Student: The target is the CRISPR type III-B/RAMP module-associated protein Cmr5, from Gammaproteobacteria.

Target sequence: MQPRSQIVATAAFERINSRKDKSIEENKKYATLAHKLPTMVLQNGLAQATGFLLAKSEDHHKALLEDLTAVFKQVDAKLANIADDDKGEALHNEIIQSDLHQIMRYTREALEIAGWLRRYVQGVLKIDATGEVNDDHHNPAEAK

Starting minibinder: SALERFERDAKGFLRANSRVLLGFGRVARSRSERGLPPSPENERALARFMAAAGSEPQAFMRRLARIEAAQ

Predicted complex (target, then binder):
């Protein structure tokens, strides 16, 4: 059993669970973005993925960056004390200033975090990988 | 050394790409503050930049693996 995996999952759950109070429209946008995050990290790298979130500046991009930052601060001691700022640049700036070993570690952590965020978006917010609200009414076994 | 050169090149790449992305962010925030929708031209330019940037995790993994193998 890996204590880190439980810490990541718990921290990610807290972020997604708090989104229950957001509108369904905002959560659909967040869900679509969260489902794309792992691909952006794998295709563009973590530095460019976090920079992309800063480049868009919309509420759901800012929210995802804030959630990613909050989980990172709980699971990686090197990042525990990075500042929260209203632009969300703190995580990105730490990544681009890190050495390559640190960036590799952060990349593995980011992919794990993103995996839990996607899972909880589906399980807690009931929004599937396409960004559609998925309640029991749309269960594929019942769609016949 | 090869490791020092690799680290210098990688950091230069990350800094250059960061400047471009933060520049897109400044344009987006300026437009949002003026009540304007995102610029379609700038959105397409950002998409093209992201598509052209290449896979950073694969590039770092390959370069570090080669350095580790040389030791």
């Amino acid at each position: 059993m890996q204590p880190r995996s439980q810490i990541v999952a718990t921290a990610a759950f807290e972020r997604i669970n708090s989104r229950k109070d957001k509108s369904i429209e905002e959560n659909k946008k967040y869900a679509t973005l969260a489902h794309k995050l792992p691909t952006m990290v794998l295709q563009n790298g973590l530095a460019q993925a976090t920079g992309f979130l800063l480049a868009k500046s919309e509420d759901h991009h800012k929210a995802l960056l804030e959630d990613l930052t909050a989980v990172f601060k709980q699971v990686d001691a090197k990042l525990a004390n990075i500042a929260d700022d209203d632009k969300g640049e703190a995580l990105h700036n730490e990544i681009i200033q890190s050495d390559l070993h640190q960036i590799m570690r952060y990349t593995r952590e980011a992919l794990e975090i993103a995996g839990w965020l996607r899972r909880y978006v589906q399980g807690v917010l009931k929004i599937d990988a396409t960004g559609e609200v998925n309640d029991d009414h749309h269960n594929p076994a019942e769609a016949k | 050394s090869a490791l020092e050169r690799f680290e210098r090149d990688a950091k230069g790449f990350l800094r250059a790409n960061s400047r471009v992305l933060l520049g897109f962010g400044r344009v987006a925030r300026s437009r949002s503050e003026r009540g304007l929708p995102p610029s379609p031209e700038n959105e397409r330019a950002l998409a093209r930049f992201m598509a052209a940037a290449g896979s950073e995790p694969q590039a770092f993994m390959r370069r570090l693996a080669r350095i580790e193998a040389a030791q």

Every structure and binding effect here is computed rather than measured.

What does p.Arg29Glu do? The binder's Arg29, in helix 1, lies near the target's like-charged Lys87.

Tutor: It brings a large predicted loss, and the binder can no longer be placed reliably. Reversing the charge might seem to relieve a repulsion, but there are no trustworthy contacts to explain the result.

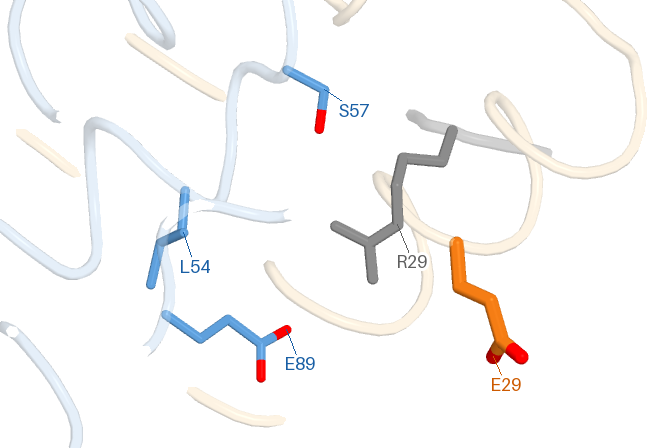
The p.Arg29Glu variant is overlaid on the earlier pose near target Leu54, Ser57 and Glu89, with the old side chain gray, the new one orange and target residues blue. Throughout, dashed lines are the polar contacts of just the one model drawn; the discussion ignores those that don't recur across predictions.

Student: And p.Ser55Asp, in helix 2? The serine only grazes the target's Gln43.

Tutor: This design ranks far worse, with no dependable binding mode. A larger, charged group may be hard to accommodate here, though that is conjecture.

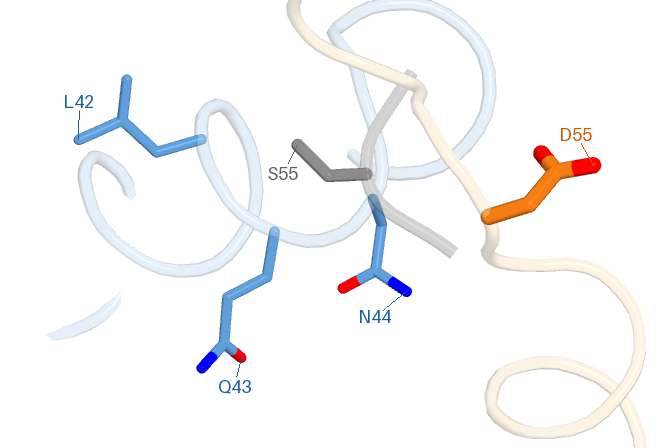
The p.Ser55Asp variant is superposed on the earlier pose beside target Leu42, Gln43 and Asn44.

Student: What about p.Ala10Gly + p.Leu46Ile? Ala10 rests on the target's Leu100, and Leu46 on its Phe52, Ala55 and Lys56.

Tutor: Predicted binding is weaker. Gly10 makes no lasting contact, and Ile46 no longer reaches Lys56. The binder's Arg29 gains a salt bridge to target Glu89, but its Glu7 and Phe60 leave Leu100, and its Met61 leaves target Met104. Glycine may loosen the helix, or branched isoleucine may fit less well; the effects cannot be separated.

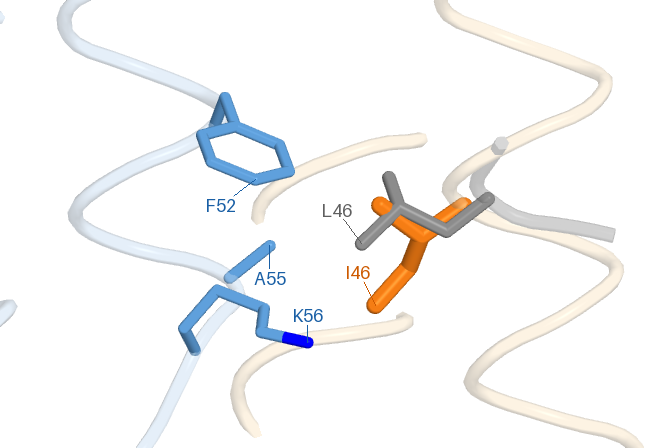
The p.Leu46Ile substitution is shown with target Phe52, Ala55 and Lys56.

Student: How does p.Ala10Phe fare, replacing that same methyl group against the target's Leu100?

Tutor: The predicted gain is large, and this becomes the working design. Phe10 lies against both Leu100 and Ile103 of the target. The binder's Glu7 gains a hydrogen bond to the Leu100 backbone and its Leu14 meets target Ala47, although its Phe60 loses Leu100. The ring probably covers hydrophobic surface that alanine cannot reach.

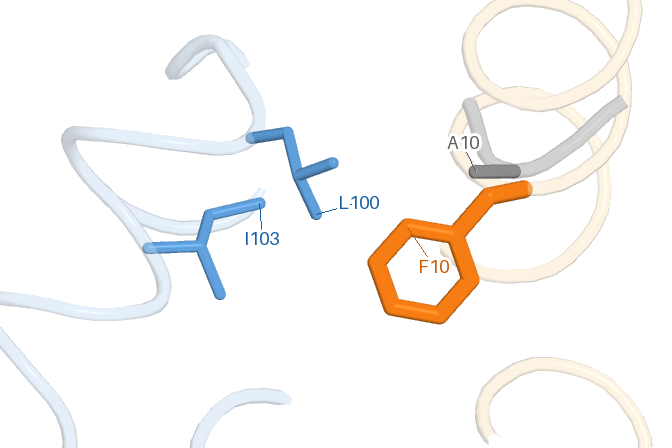
The p.Ala10Phe substitution is shown with target Leu100 and Ile103.

Student: What happens with p.Pro38Met? This proline is in the binder's loop and just brushes the target's Glu58.

Tutor: It is a much poorer predicted binder, and its position on the target becomes uncertain. So faint a contact hardly explains that. Proline's rigidity may help the loop orient the helices.

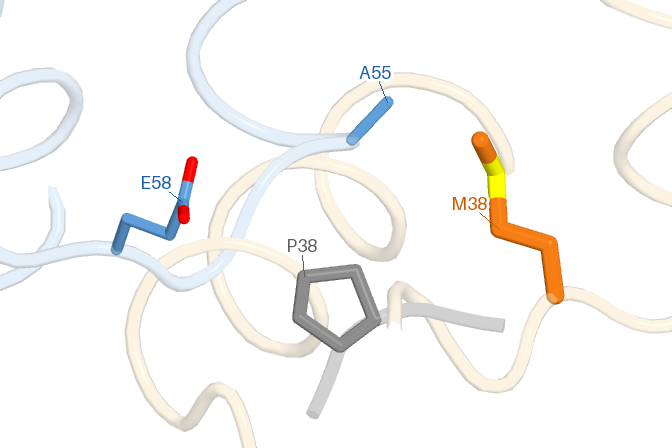
The p.Pro38Met variant is overlaid on the earlier pose near target Ala55 and Glu58.

Student: What does p.Arg29Glu do with Phe10 present? Arg29 now skims the target's Leu54, Ser57 and Glu89.

Tutor: It ranks worse than the working design. Glu29 hydrogen-bonds to target Ser57 and forms a salt bridge with target Lys62. However, the binder's Leu14 loses target Ala47, and its Met50 loses a backbone hydrogen bond to target Asn44. An attractive local pairing may come at the expense of the fit elsewhere.

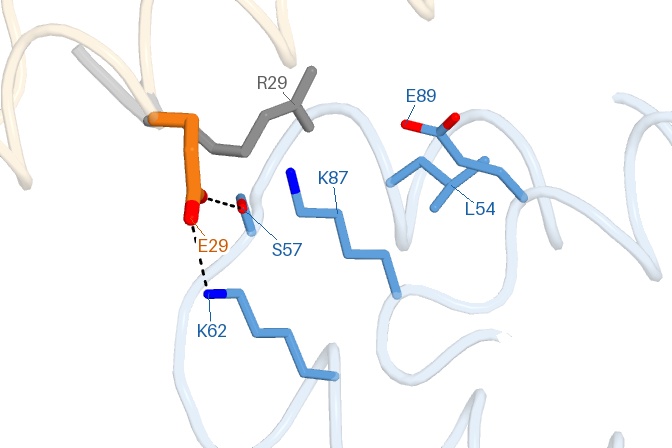
The p.Arg29Glu substitution is shown among target Leu54, Ser57, Lys62, Lys87 and Glu89.

Student: How about p.Ala53Lys + p.Gly54Arg, in helix 2? Ala53 has a backbone hydrogen bond to the target's Gln48, while Gly54 scarcely meets its Gln43 and Asn44.

Tutor: The pair is predicted to improve binding, and both join Phe10 in the working design. Lys53 leans on Gln48, and Arg54 lies along Gln43 and hydrogen-bonds to it. The recently gained contacts of binder Glu7 and Leu14 drop out. Long polar side chains plausibly suit this amide-rich patch, and replacing glycine may steady the helix, but neither substitution can be credited alone.

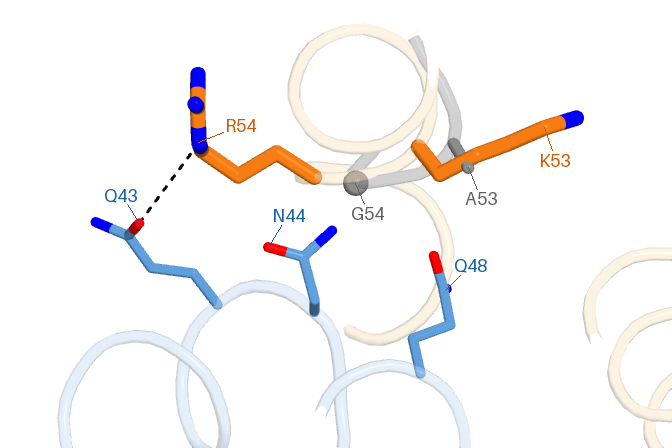
The p.Ala53Lys + p.Gly54Arg substitutions are shown with target Gln43, Asn44 and Gln48.

Student: And p.Arg54Gly + p.Ser55Val? Arg54 has that bond to the target's Gln43, and Ser55 has no consistent partner.

Tutor: Predicted binding is much weaker, and no reliable arrangement emerges. Glycine gives up the arginine's side chain, while valine is less comfortable in helices than many residues. Earlier designs dock with Gly54, and aspartate at 55 also fares badly, so Val55 is a suspect, though not a proven one.

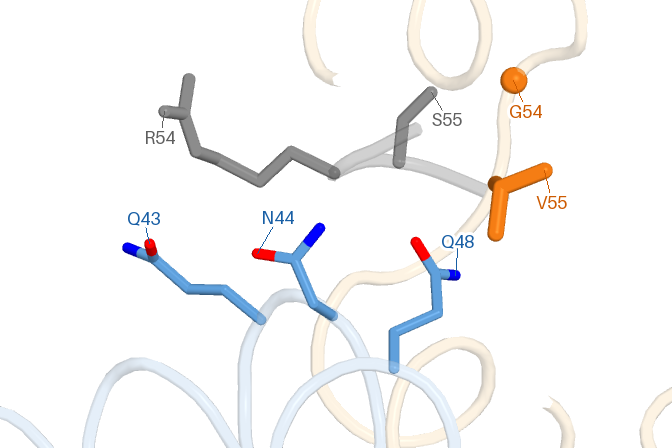
The p.Arg54Gly + p.Ser55Val variant is superposed on the earlier pose by target Gln43, Asn44 and Gln48.

Student: What of p.Arg29Gln + p.Phe49Val? In the working design, Arg29 forms a salt bridge with the target's Glu89, and Phe49 lightly touches its Gln48.

Tutor: Together they give a large predicted loss. Gln29 only brushes target Ser57, and Val49 has no stable contact. The binder's Glu43 also stops resting on target Lys56, and its Met50 on target Met40. The missing salt bridge could matter, as could any support the Phe49 ring gives the binder's fold.

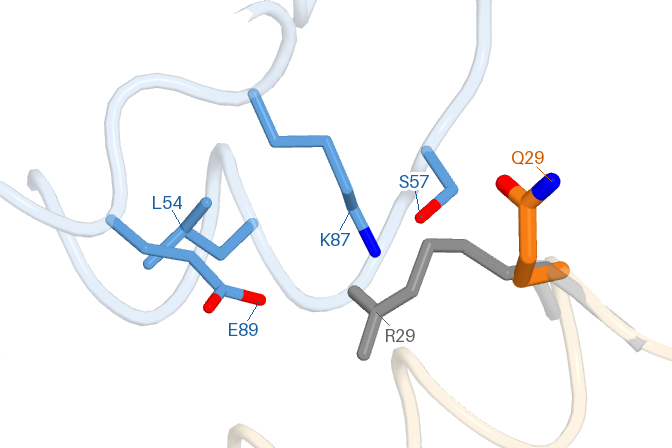
The p.Arg29Gln substitution is shown with target Leu54, Ser57, Lys87 and Glu89.

Student: Does p.Glu7Lys change anything? At this point Glu7 is in marginal contact with the target's Leu100.

Tutor: Predicted binding is essentially unchanged, so Glu7 stays. Lys7 finds no regular partner. The binder's Lys11 gains a hydrogen bond to the backbone of target Ser98, while its Glu43 loses packing against target Lys56. Charge seems to matter little at position 7.

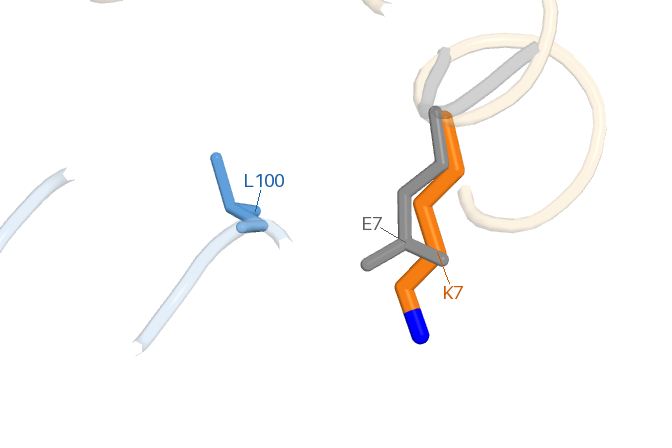
The p.Glu7Lys substitution is shown beside target Leu100.

Student: What about p.Met50Gln? Met50 nestles against the target's Met40, Asn44 and Phe52, with a backbone hydrogen bond to Asn44.

Tutor: It is predicted to impair binding severely. Gln50 keeps Phe52 and hydrogen-bonds to target Gln48, but loses Met40 and Asn44. New contacts from binder Leu14 and Asn17 do not compensate. Glutamine is about as long as methionine, so this site probably needs a nonpolar side chain as well as reach.

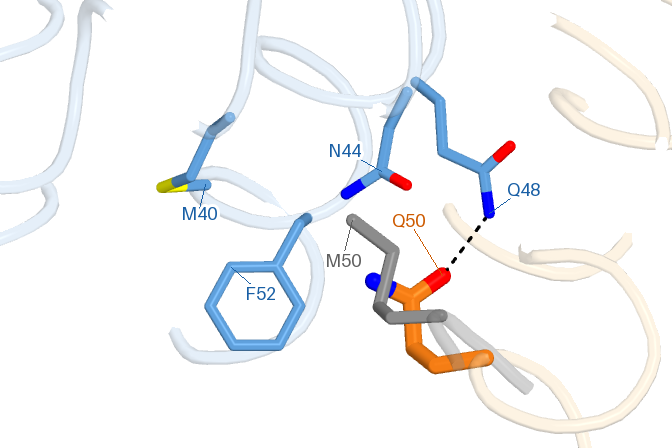
The p.Met50Gln substitution is shown among target Met40, Asn44, Gln48 and Phe52.

Student: And p.Pro57Tyr? This helix 2 proline sits against the target's Asn44 and Gly45.

Tutor: That is a better predicted binder, and Tyr57 enters the working design. It keeps both contacts and adds target Gln43. In helix 1, Glu7 and Lys11 hydrogen-bond to the backbone of target Leu100 and Ser98, respectively, and Phe13 meets target Gln48. The broad ring likely covers more surface, and removing proline may also relax the helix.

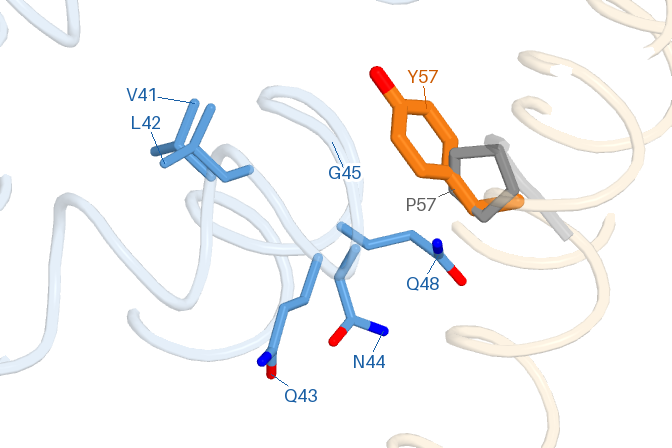
The p.Pro57Tyr substitution is shown with target Val41 through Gly45 and Gln48.

Student: How does p.Glu7Leu + p.Arg54Gln compare? Glu7 lies on the target's Leu100 and bonds to its backbone; Arg54 now lies along and hydrogen-bonds to target Gln43 and Asn44.

Tutor: It ranks about the same and is not kept. Leu7 still touches Leu100 and Gln54 still touches Gln43, but neither makes those hydrogen bonds. The bonds may be worth little, given competition from water, or the substitutions may offset each other.

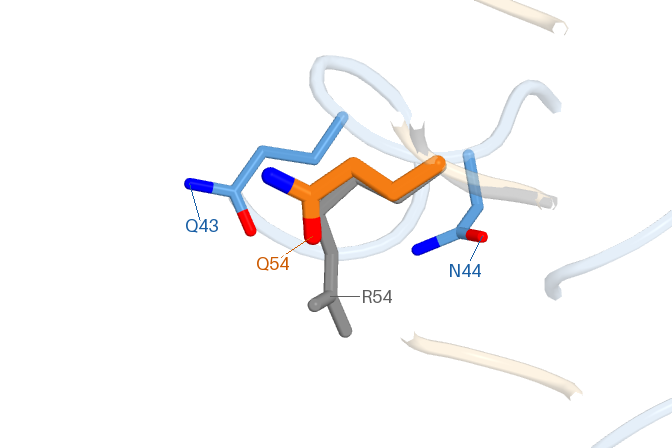
The p.Arg54Gln substitution is shown with target Gln43 and Asn44.

Student: What does p.Gln58Asn do? Gln58, in helix 2, hydrogen-bonds to the backbone of the target's Leu42 and Gln43.

Tutor: There is no clear predicted gain or loss, and Gln58 remains. The shorter asparagine hardly reaches those residues, and binder Met50 loses target Met40. These hydrogen bonds, too, appear dispensable.

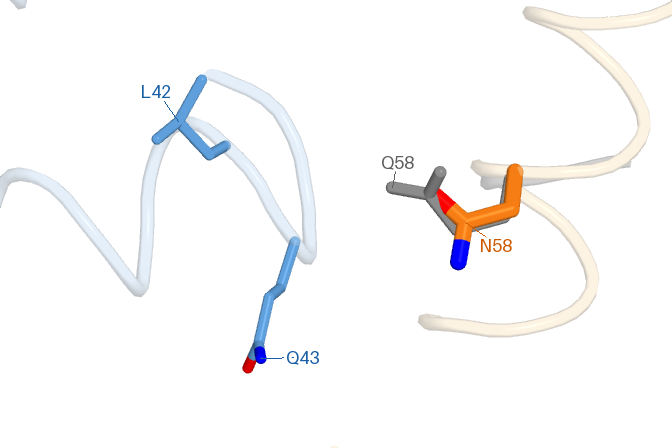
The p.Gln58Asn substitution is shown with target Leu42 and Gln43.

Student: And p.Phe10Val + p.Asn17Ser? Phe10 rests on the target's Leu100, while Asn17 touches and hydrogen-bonds to its Gln48.

Tutor: Predicted binding holds about level, and the working design stands. Val10 has no persistent contact, whereas Ser17 preserves both interactions with Gln48. The binder's Leu14 gains Gln48, and its Arg54 loses the bond to target Gln43. Given phenylalanine's earlier effect, the stronger predicted interface around helix 2 may now make the ring less necessary, or Ser17 may compensate.

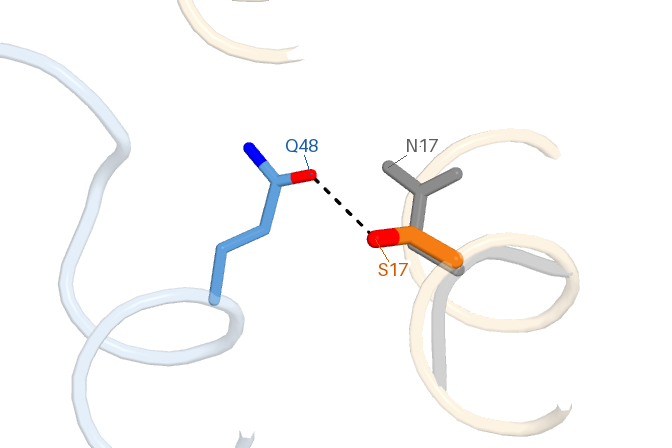
The p.Asn17Ser substitution is shown beside target Gln48.

Student: What about p.Leu3Val? Leu3, at the start of helix 1, only just reaches the target's Leu100.

Tutor: The ranking barely moves, and Leu3 is retained. Val3 makes no sustained contact, suggesting that this position is peripheral.

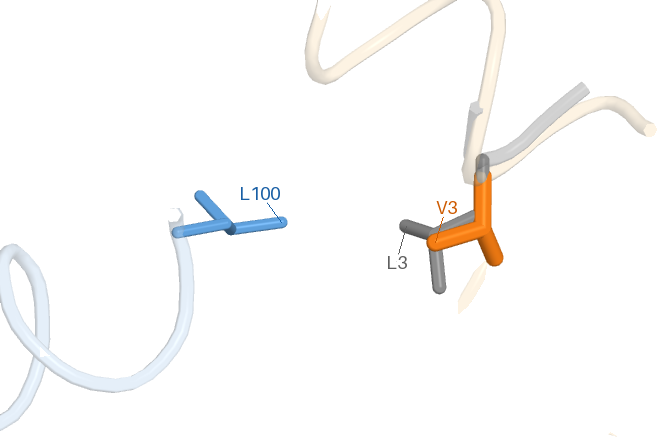
The p.Leu3Val substitution is shown near target Leu100.

Student: Which design is best overall?

Tutor: The one carrying p.Ala10Phe + p.Ala53Lys + p.Gly54Arg + p.Pro57Tyr. It ranks far better than the start, and its interface is predicted with confidence.

Final sequence: SALERFERDFKGFLRANSRVLLGFGRVARSRSERGLPPSPENERALARFMAAKRSEYQAFMRRLARIEAAQ

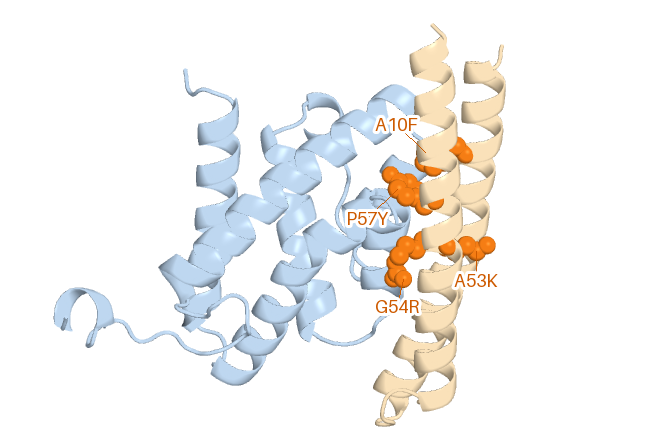
The final complex is shown with the target pale blue, the binder pale orange and the side chains that differ from the start as orange spheres.

Student: So what does this target want from a binder?

Tutor: The predictions favor nonpolar Met50 against the target's Met40 and Phe52, and aromatic Tyr57 over its Gln43, Asn44 and Gly45. Long polar side chains at binder positions 53 and 54 help as a pair, though arginine at 54 seems replaceable. Phe10 against target Leu100 gives a large predicted gain over alanine, yet valine is tolerated later alongside Ser17.

The modelled interface also rests on the binder's Leu46 against target Phe52, Ala55 and Lys56, and on a small polar residue at 17 facing target Gln48. Binder Ser18, Leu21, Leu22, Phe24 and Glu43 make contacts too, but are untested. Positions 3, 7 and 58 accept the alternatives tried.

The predictions argue against glutamine at 50, glutamate at 29, methionine in place of loop Pro38 and aspartate at 55. They also disfavor Gly10 with Ile46, Gly54 with Val55, and Gln29 with Val49. Overall, they favor covering the target with well-fitting side chains over adding individual hydrogen bonds or charge pairs, and they call for caution even where a binder residue hardly touches the target.